# Nanobody substitutions at the strands and loops of a DUF2283 protein

The surface covered by this nanobody (VHH) is a patch of β-strands and neighboring loops on a DUF2283 domain-containing protein from Metabacillus. The strands present tyrosine rings among small polar and acidic side chains, and the loops add both charged and aliphatic residues. All structures and effects on binding described here are computed, and none is measured.

Target sequence: MKAKLSYDSEADMGYIYLNANKEISIDLTEELEVNAFISIDIDKKKTIEGIELSADEAAGLRDLLYKGETYTKTDHPYLKTGHGFSLRISEKAVKSRYRVSGVTFCFAEDEYKGFIGIDLDIPEELS

Starting nanobody sequence: QLQLQESGPGLVKPSETLSLTCTVSGGSSVADHYEWGWIRQPPGKGLEWIGDILGLSSADYNPSLENRVTISVDTSKNQFSLKLSSVTAADTAVYYCARPRPGGHRRGDFDVRGQGTLVTVSS

The two are predicted to dock like this:
Amino acid sequence: MKAKLSYDSEADMGYIYLNANKEISIDLTEELEVNAFISIDIDKKKTIEGIELSADEAAGLRDLLYKGETYTKTDHPYLKTGHGFSLRISEKAVKSRYRVSGVTFCFAEDEYKGFIGIDLDIPEELS
Amino acid sequence: QLQLQESGPGLVKPSETLSLTCTVSGGSSVADHYEWGWIRQPPGKGLEWIGDILGLSSADYNPSLENRVTISVDTSKNQFSLKLSSVTAADTAVYYCARPRPGGHRRGDFDVRGQGTLVTVSS
């Protein structure tokens, strides 16, 4: 499953689209409570439709954009069905996780620092 | 400074193809990996995202228009273009080319855009 990613080097900002096939009006943009350099775009149904990364948290996205990275299948007990998809912008090991509305934000350091990717719950269609 | 300028016919007959070109100047290349996009505003209505193209990658389109729209790039002229086929009066709008920030079109953020050009679809 191919990821839709965008990066703006002038603004030092990156974006991960979680639903590339849908024209959506975003109802609310919120910073994560645990990391102010990560914001989520939420529609009226409270679904996370996109993730904005800024400053150092966006840096890995530039390299991934040129590689054309894809989601990989992954199995973890913390996922809703134990199965899901992972996107990584770094090869570092996960040290802390923060879960919001079916998205698990993964970090290379304690205290939700050093963003390295996301894990997504499996939708009803199989992986 | 980045400059975006739309060009093309201001009057298009129903059932024909609307064709516009955006010329990019001020140091940026259309081959750069920015989102190069098209938006429109029908009279008295809000802005509608038509689609964008990420550098020389594939284009992404508004699902409501995707079967009638093509966005393309001409690197030799530093331009990107819009074609919208089978037009009706509902396609009458001011058309803008744009370089929105990442995720910006979903938030209605079109601050970096051209001056706009009115296209009227009329018999």

Residues are numbered sequentially along each chain, not by an antibody scheme. At the start, the binder's CDR3 lies across target Ser6, Tyr7, Asp8, Tyr15 and Tyr17, with binder Arg99 and Arg107 forming salt bridges to acidic residues. CDR1 meets target Ser6, Asp8, Tyr17 and Leu65, while CDR2 and the framework reach target Lys4, Lys22 and Glu23. Each trial modifies the working design, meaning the best one so far, and is compared with it.

## Trial 1: Arg106Tyr

With Arg106Tyr in CDR3, predicted affinity increases. The arginine rests against target Tyr17 and Ile26 and hydrogen-bonds to the backbones of Asn19, Ile26 and Glu49. Tyrosine keeps only the Asn19 bond, but it lies against a broader patch formed by target Tyr15, Tyr17, Ile24, Ile26 and Glu49.

A ring plausibly suits these mostly aromatic and aliphatic neighbors well enough to outweigh the missing bonds and a lost contact between binder Pro63 and target Glu23. Tyr106 enters the working design.

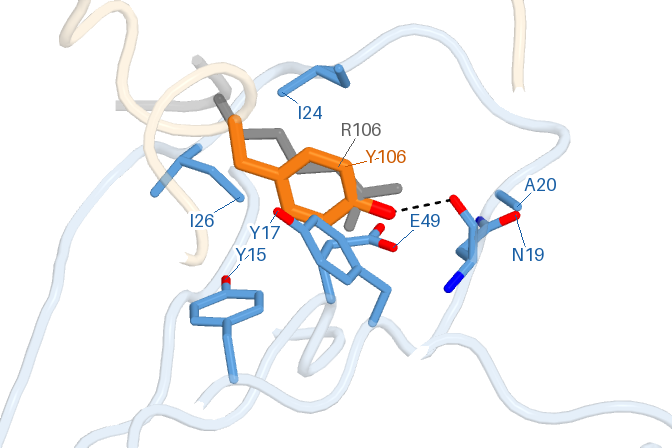
Arg106Tyr, with the old side chain in gray, the new one in orange and target residues, including Tyr15, Tyr17, Ile24 and Ile26, in blue. The close-ups each come from a single predicted structure, whose polar contacts are dashed; a bond that most other predictions lack is treated as absent in the text.

## Trial 2: Tyr106Trp

Tyr106Trp, at the same CDR3 position, is predicted to diminish binding. Tyrosine fits among the target's tyrosines and isoleucines, whereas the tryptophan variant cannot be placed reliably. The larger indole may be hard to accommodate, and it lacks the hydroxyl that probably bonds to the backbone of target Asn19. Tyr106 stays.

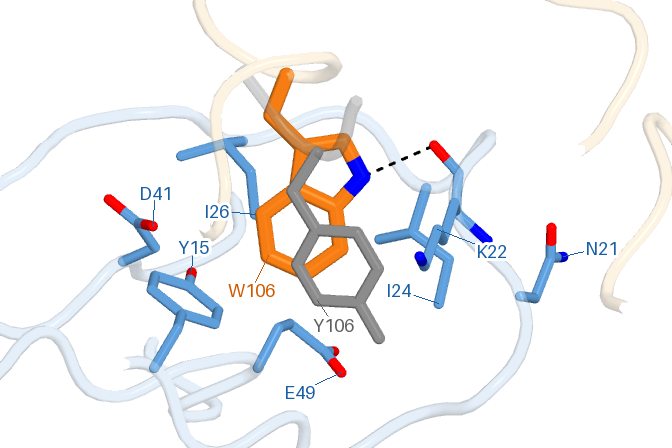
Tyr106Trp beside target Tyr15, Ile24, Ile26 and Glu49.

## Trial 3: Pro102Val

Pro102Val in CDR3 is predicted to be tolerated, leaving affinity about the same. Proline contacts target Ser6, Tyr7, Asp8 and Tyr15, while valine, in a shifted pose, contacts Ser6, Asp8 and Met13.

Binder His33 gains packing and a backbone hydrogen bond with target Tyr7, and binder Tyr34 gains a bond to target Asp8. In exchange, binder Glu35 loses its hold on target Ser6 and its hydrogen bond to Tyr17. The gains and losses appear to cancel, and the working design keeps Pro102.

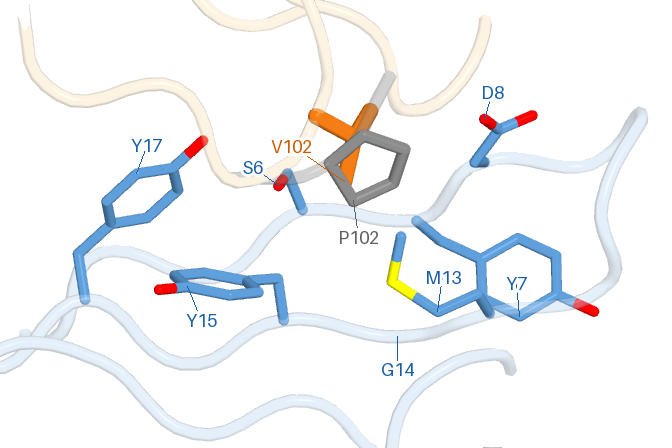
Pro102Val with target Ser6, Tyr7, Asp8, Met13 and Tyr15.

## Trial 4: Glu35Thr

Glu35Thr in CDR1 is predicted to be damaging. The glutamate touches and hydrogen-bonds to both target Ser6 and Tyr17, and the threonine variant has no dependable pose. Threonine is probably too short to reach the two hydroxyl groups that a carboxylate can bridge. Glu35 is retained.

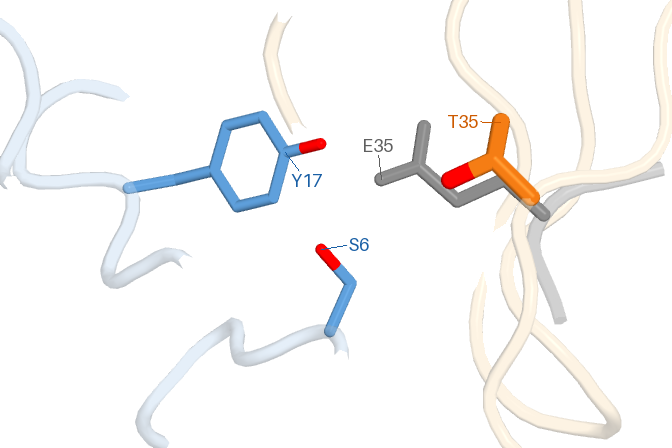
Glu35Thr opposite target Ser6 and Tyr17.

## Trial 5: Glu35Thr and Pro102Val

When Glu35Thr in CDR1 is combined with Pro102Val in CDR3, predicted affinity decreases sharply. Both original residues contact target Ser6, and between them they also cover Tyr7, Asp8, Tyr15 and Tyr17. The new contacts are too uncertain to describe.

The pair fares worse than either substitution alone, which suggests that valine is tolerated only with support from the glutamate. Neither change is kept.

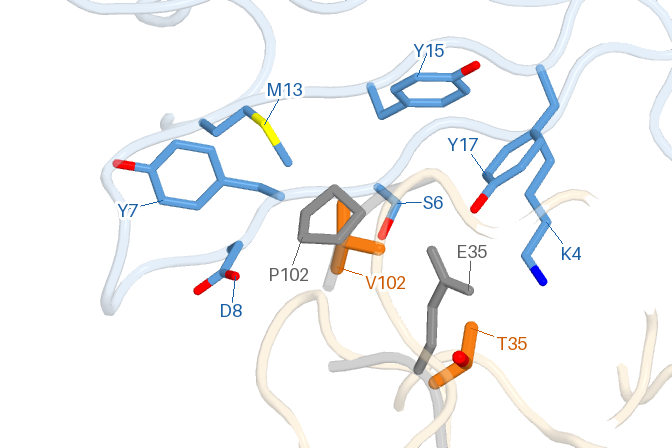
Glu35Thr and Pro102Val near target Lys4, Ser6, Asp8, Tyr15 and Tyr17.

## Trial 6: Gly103Pro

Gly103Pro in CDR3 is predicted to diminish binding greatly. The glycine backbone forms a hydrogen bond to target Tyr17, and with proline no trustworthy complex emerges. Proline has no amide hydrogen and allows far fewer backbone angles, so it could remove that bond or distort the loop. The working design keeps Gly103.

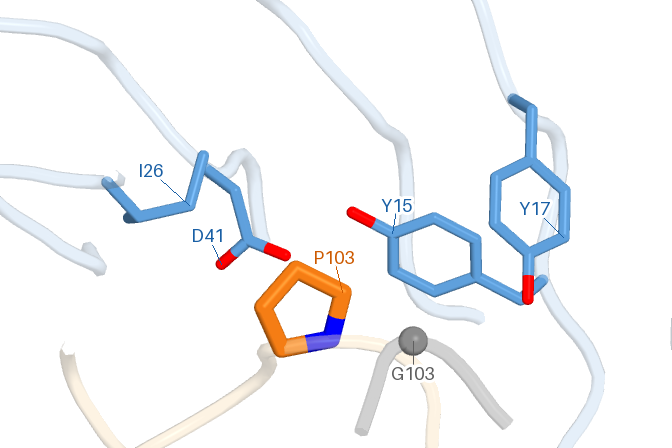
Gly103Pro with target Tyr15, Tyr17, Ile26 and Asp41.

## Trial 7: Tyr34Ile and Glu35Pro

The adjacent CDR1 substitutions Tyr34Ile and Glu35Pro decrease predicted affinity. In the working design, Tyr34 lies against target Asp8 and bonds to Ser9, while binder Glu35 bonds to target Ser6 and Tyr17. Isoleucine and proline only graze this surface, and binder Pro102 also loses contact with target Ser6 and Tyr7.

Neither new side chain can form hydrogen bonds, a likely drawback on so polar a patch. Their separate effects are unresolved, and both are set aside.

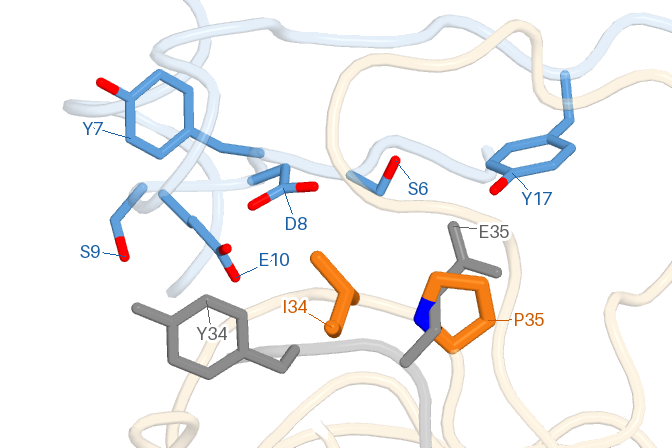
Tyr34Ile and Glu35Pro alongside target Ser6, Tyr7, Asp8, Ser9 and Tyr17.

## Trial 8: His33Ile and Tyr34His

Together, His33Ile and Tyr34His in CDR1 are predicted to be damaging. The binder shifts, and position 33 trades target Leu65 for Tyr7 and Arg62. Binder His34 lacks the tyrosine's bond to target Ser9, but it still touches Asp8 and adds hydrogen bonds to Asp8 and the Tyr7 backbone.

Elsewhere, packing is lost between binder Glu35, Pro102 and Tyr106 and target Tyr17, Ser6 and Ile24, respectively. The local gains may therefore come at the expense of the wider fit. The working design is unchanged.

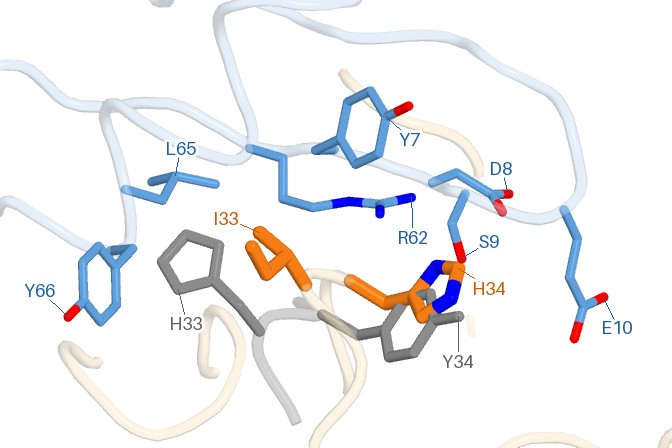
His33Ile and Tyr34His with target Tyr7, Asp8, Ser9, Arg62 and Leu65.

## Trial 9: His33Lys and Gly103Tyr

With His33Lys in CDR1 and Gly103Tyr in CDR3, predicted affinity decreases steeply. The histidine leans on target Leu65 and the glycine backbone bonds to target Tyr17, but the variant's position on the target is unresolved.

A bulky ring may not fit where glycine approaches so closely, consistent with Gly103Pro, although the new charge near target Leu65 could also contribute. Neither substitution is carried forward.

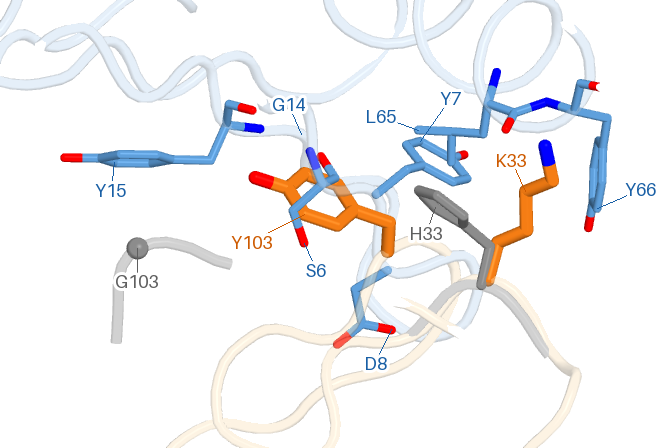
His33Lys and Gly103Tyr laid onto the earlier design's pose, with target Ser6, Tyr7, Tyr15, Leu65 and Tyr66.

## Trial 10: Tyr106Asn and Arg107Asn

Pairing Tyr106Asn with Arg107Asn in CDR3 is predicted to be highly damaging. The tyrosine covers the patch around target Ile24 and Ile26, and the arginine forms salt bridges with target Asp41 and Glu52. No credible pose is obtained with the asparagines.

Short, neutral amides presumably replace neither the ring's packing nor the charge pairing, though this trial cannot apportion the loss. Both are discarded.

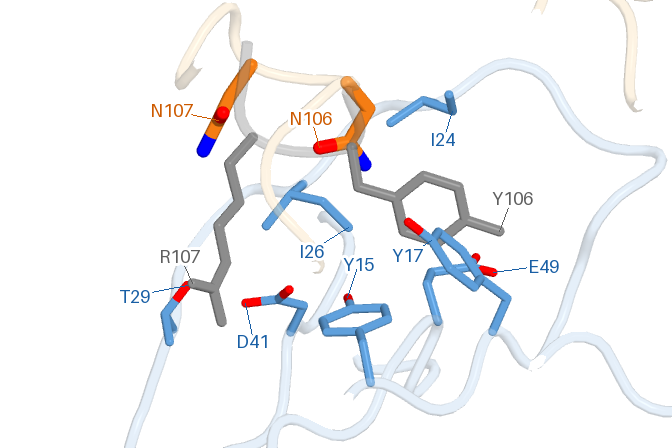
Tyr106Asn and Arg107Asn superimposed on the earlier design's pose, with target Tyr15, Tyr17, Ile24, Ile26 and Asp41.

## Trial 11: Pro102Asn and His105Leu

Pro102Asn and His105Leu, both in CDR3, are predicted to diminish binding substantially. The proline sits on target Ser6, Tyr7, Asp8 and Tyr15, and the histidine rests on Tyr17. Where their replacements sit is uncertain.

Asparagine may be too polar for the first site, and leucine may be a poor substitute for a flat ring at the second. Neither effect is isolated, and the working design stands.

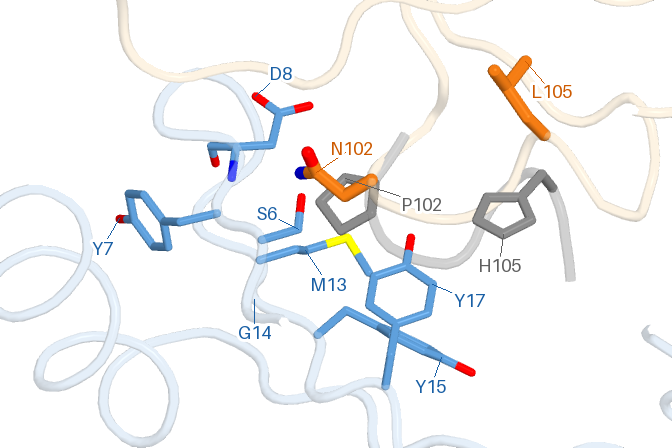
Pro102Asn and His105Leu placed on the earlier design's pose, with target Ser6, Asp8, Met13, Tyr15 and Tyr17.

## Trial 12: Pro102Glu

Pro102Glu in CDR3 brings a large decrease in predicted affinity. The proline's contacts include target Asp8, so a glutamate in its place would press one carboxylate against another. This repulsion is an inference, since the variant yields no reliable structure, but it fits the tolerance of compact, nonpolar valine here. Pro102 remains.

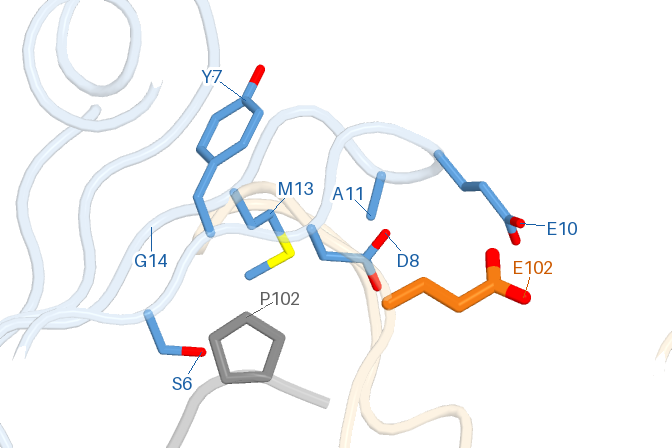
Pro102Glu overlaid on the earlier design's pose, with target Ser6, Tyr7, Asp8, Glu10 and Met13.

## Trial 13: Arg107Gly

Arg107Gly in CDR3 is predicted to be severely damaging. Glycine cannot reproduce the arginine's salt bridges to target Asp41 and Glu52, and the variant has no well-defined placement. The cause could be the missing charge in this pose, the extra backbone flexibility of glycine, or both. The substitution is not kept.

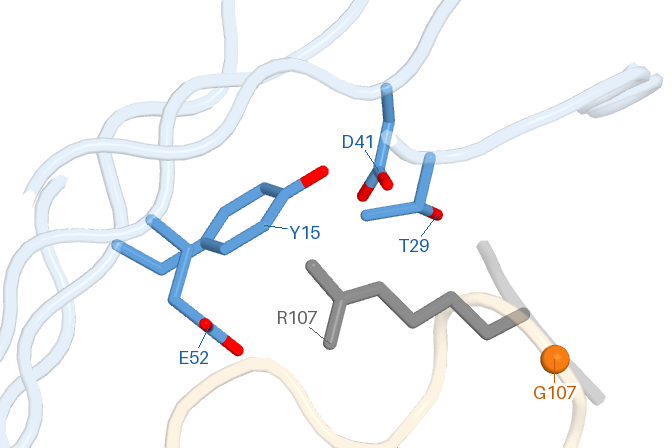
Arg107Gly mapped onto the earlier design's pose, with target Tyr15, Thr29, Asp41 and Glu52.

## Trial 14: Pro102Val and Tyr106Ser

Pro102Val and Tyr106Ser, both in CDR3, are predicted to boost binding. Valine keeps the proline's contacts with target Ser6, Tyr7, Asp8 and Tyr15 and adds Met13. Serine gives up the tyrosine's broad packing and merely brushes target Lys22 and Ile24.

The pose shifts, giving binder His33 a backbone hydrogen bond to target Ser6, and binder Tyr34 bonds to target Asp8 and the Ser9 backbone. Binder Glu35 leaves target Ser6, and binder Arg107 leaves target Asp41.

Valine alone makes little difference in trial 3, so a small residue at 106 may let the loop settle in a way that suits it. Serine is not tested alone, however. Both enter the working design.

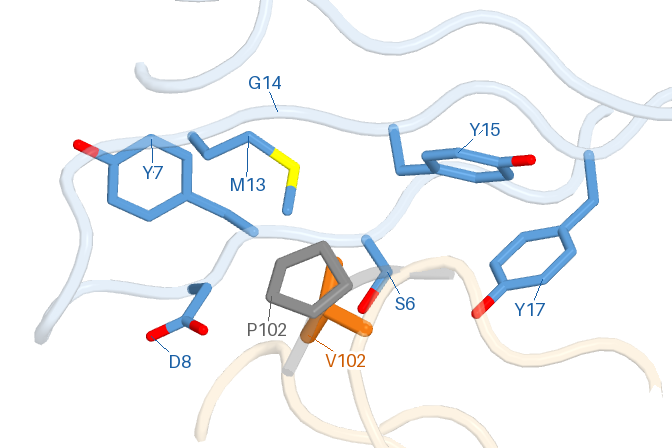
Pro102Val among target Ser6, Tyr7, Asp8, Met13 and Tyr15.

## Trial 15: Arg107Ala

Arg107Ala in CDR3 is predicted to be advantageous. In the shifted pose, the arginine forms a salt bridge with target Glu23 and a backbone-to-backbone hydrogen bond with target Lys22. Alanine retains only the backbone bond. Binder His33 also loses its bond to target Ser6, and binder Tyr34 parts from target Asp8.

These contacts do not explain the gain. Alanine may preserve the loop's shape better than glycine does in trial 13, but the two are tried in different designs. Ala107 is carried forward.

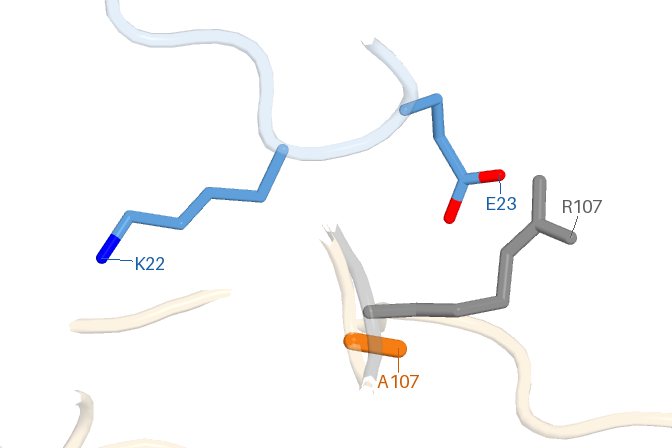
Arg107Ala next to target Lys22 and Glu23.

## Trial 16: Pro100Trp

With Pro100Trp in CDR3, predicted affinity decreases sharply. The proline makes only glancing contact with target Lys22, and the tryptophan variant cannot be positioned with confidence. Lost contacts explain little here, so the proline may instead shape the loop or occupy a space too tight for an indole. Pro100 stays.

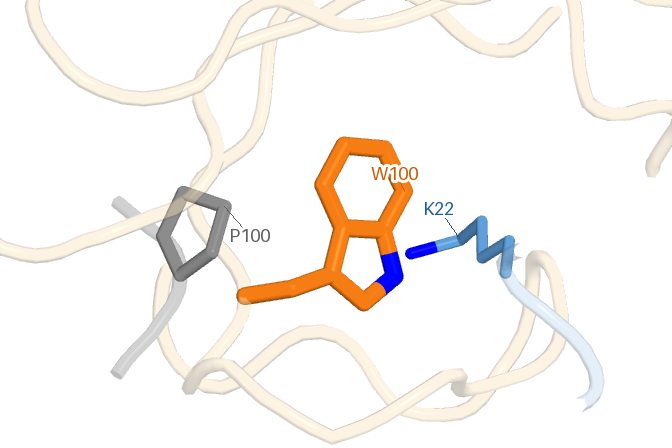
Pro100Trp near target Lys22.

## The best design and what this target wants

The best design is the one from trial 15. It differs from the start by Pro102Val, Arg106Ser and Arg107Ala, its predicted affinity is far higher, and its interface is modelled with confidence.

Final nanobody sequence: QLQLQESGPGLVKPSETLSLTCTVSGGSSVADHYEWGWIRQPPGKGLEWIGDILGLSSADYNPSLENRVTISVDTSKNQFSLKLSSVTAADTAVYYCARPRVGGHSAGDFDVRGQGTLVTVSS

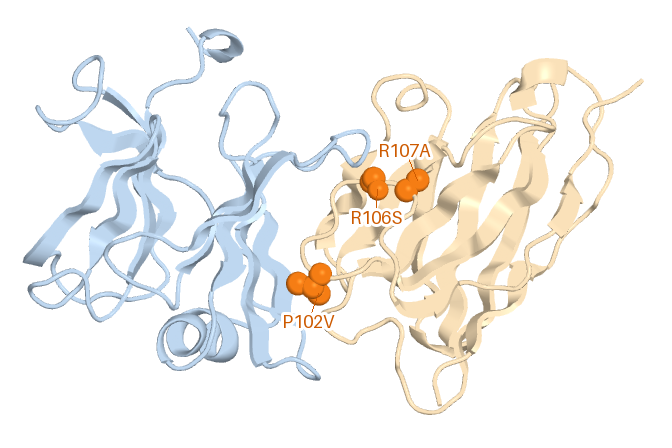
The whole final complex, with the target in pale blue, the binder in pale orange and the side chains that differ from the start as orange spheres.

In CDR3, the predictions favor a compact, nonpolar residue at 102 against target Ser6, Tyr7, Asp8, Met13 and Tyr15, followed by glycine at 103, whose backbone bonds to target Tyr17. Binder His105 supplies a polar ring that contacts target Tyr15, Tyr17, Ile26 and Glu49, much of the patch that binder Tyr106 covers earlier. Alongside Val102, small residues are favored at 106 and 107, where the backbone of 107 pairs with that of target Lys22. With Pro102, tyrosine and arginine fare best among the residues tried there, so these choices appear to depend on the pose.

In CDR1, the predictions favor hydrogen-bonding side chains, with Tyr34 reaching target Ser9 and Glu35 reaching target Tyr17. The final model also pairs opposite charges: binder Glu35, Asp52 and Asp60 meet target Lys4, the first two also meet Lys22, and binder Arg99 meets target Glu10. At the edges, binder His33 covers target Leu65 and Tyr66, and framework Trp49, Asn62 and Pro63 meet the target loop from Asn21 to Glu23. The roles of Arg99, CDR2 and the framework rest on modelled contacts alone.

The predictions argue against an acidic residue at binder position 102, proline at 103, tryptophan at 100 or 106, threonine at 35 and, at least in the earlier pose, glycine at 107. They also disfavor making positions 34 and 35 nonpolar together.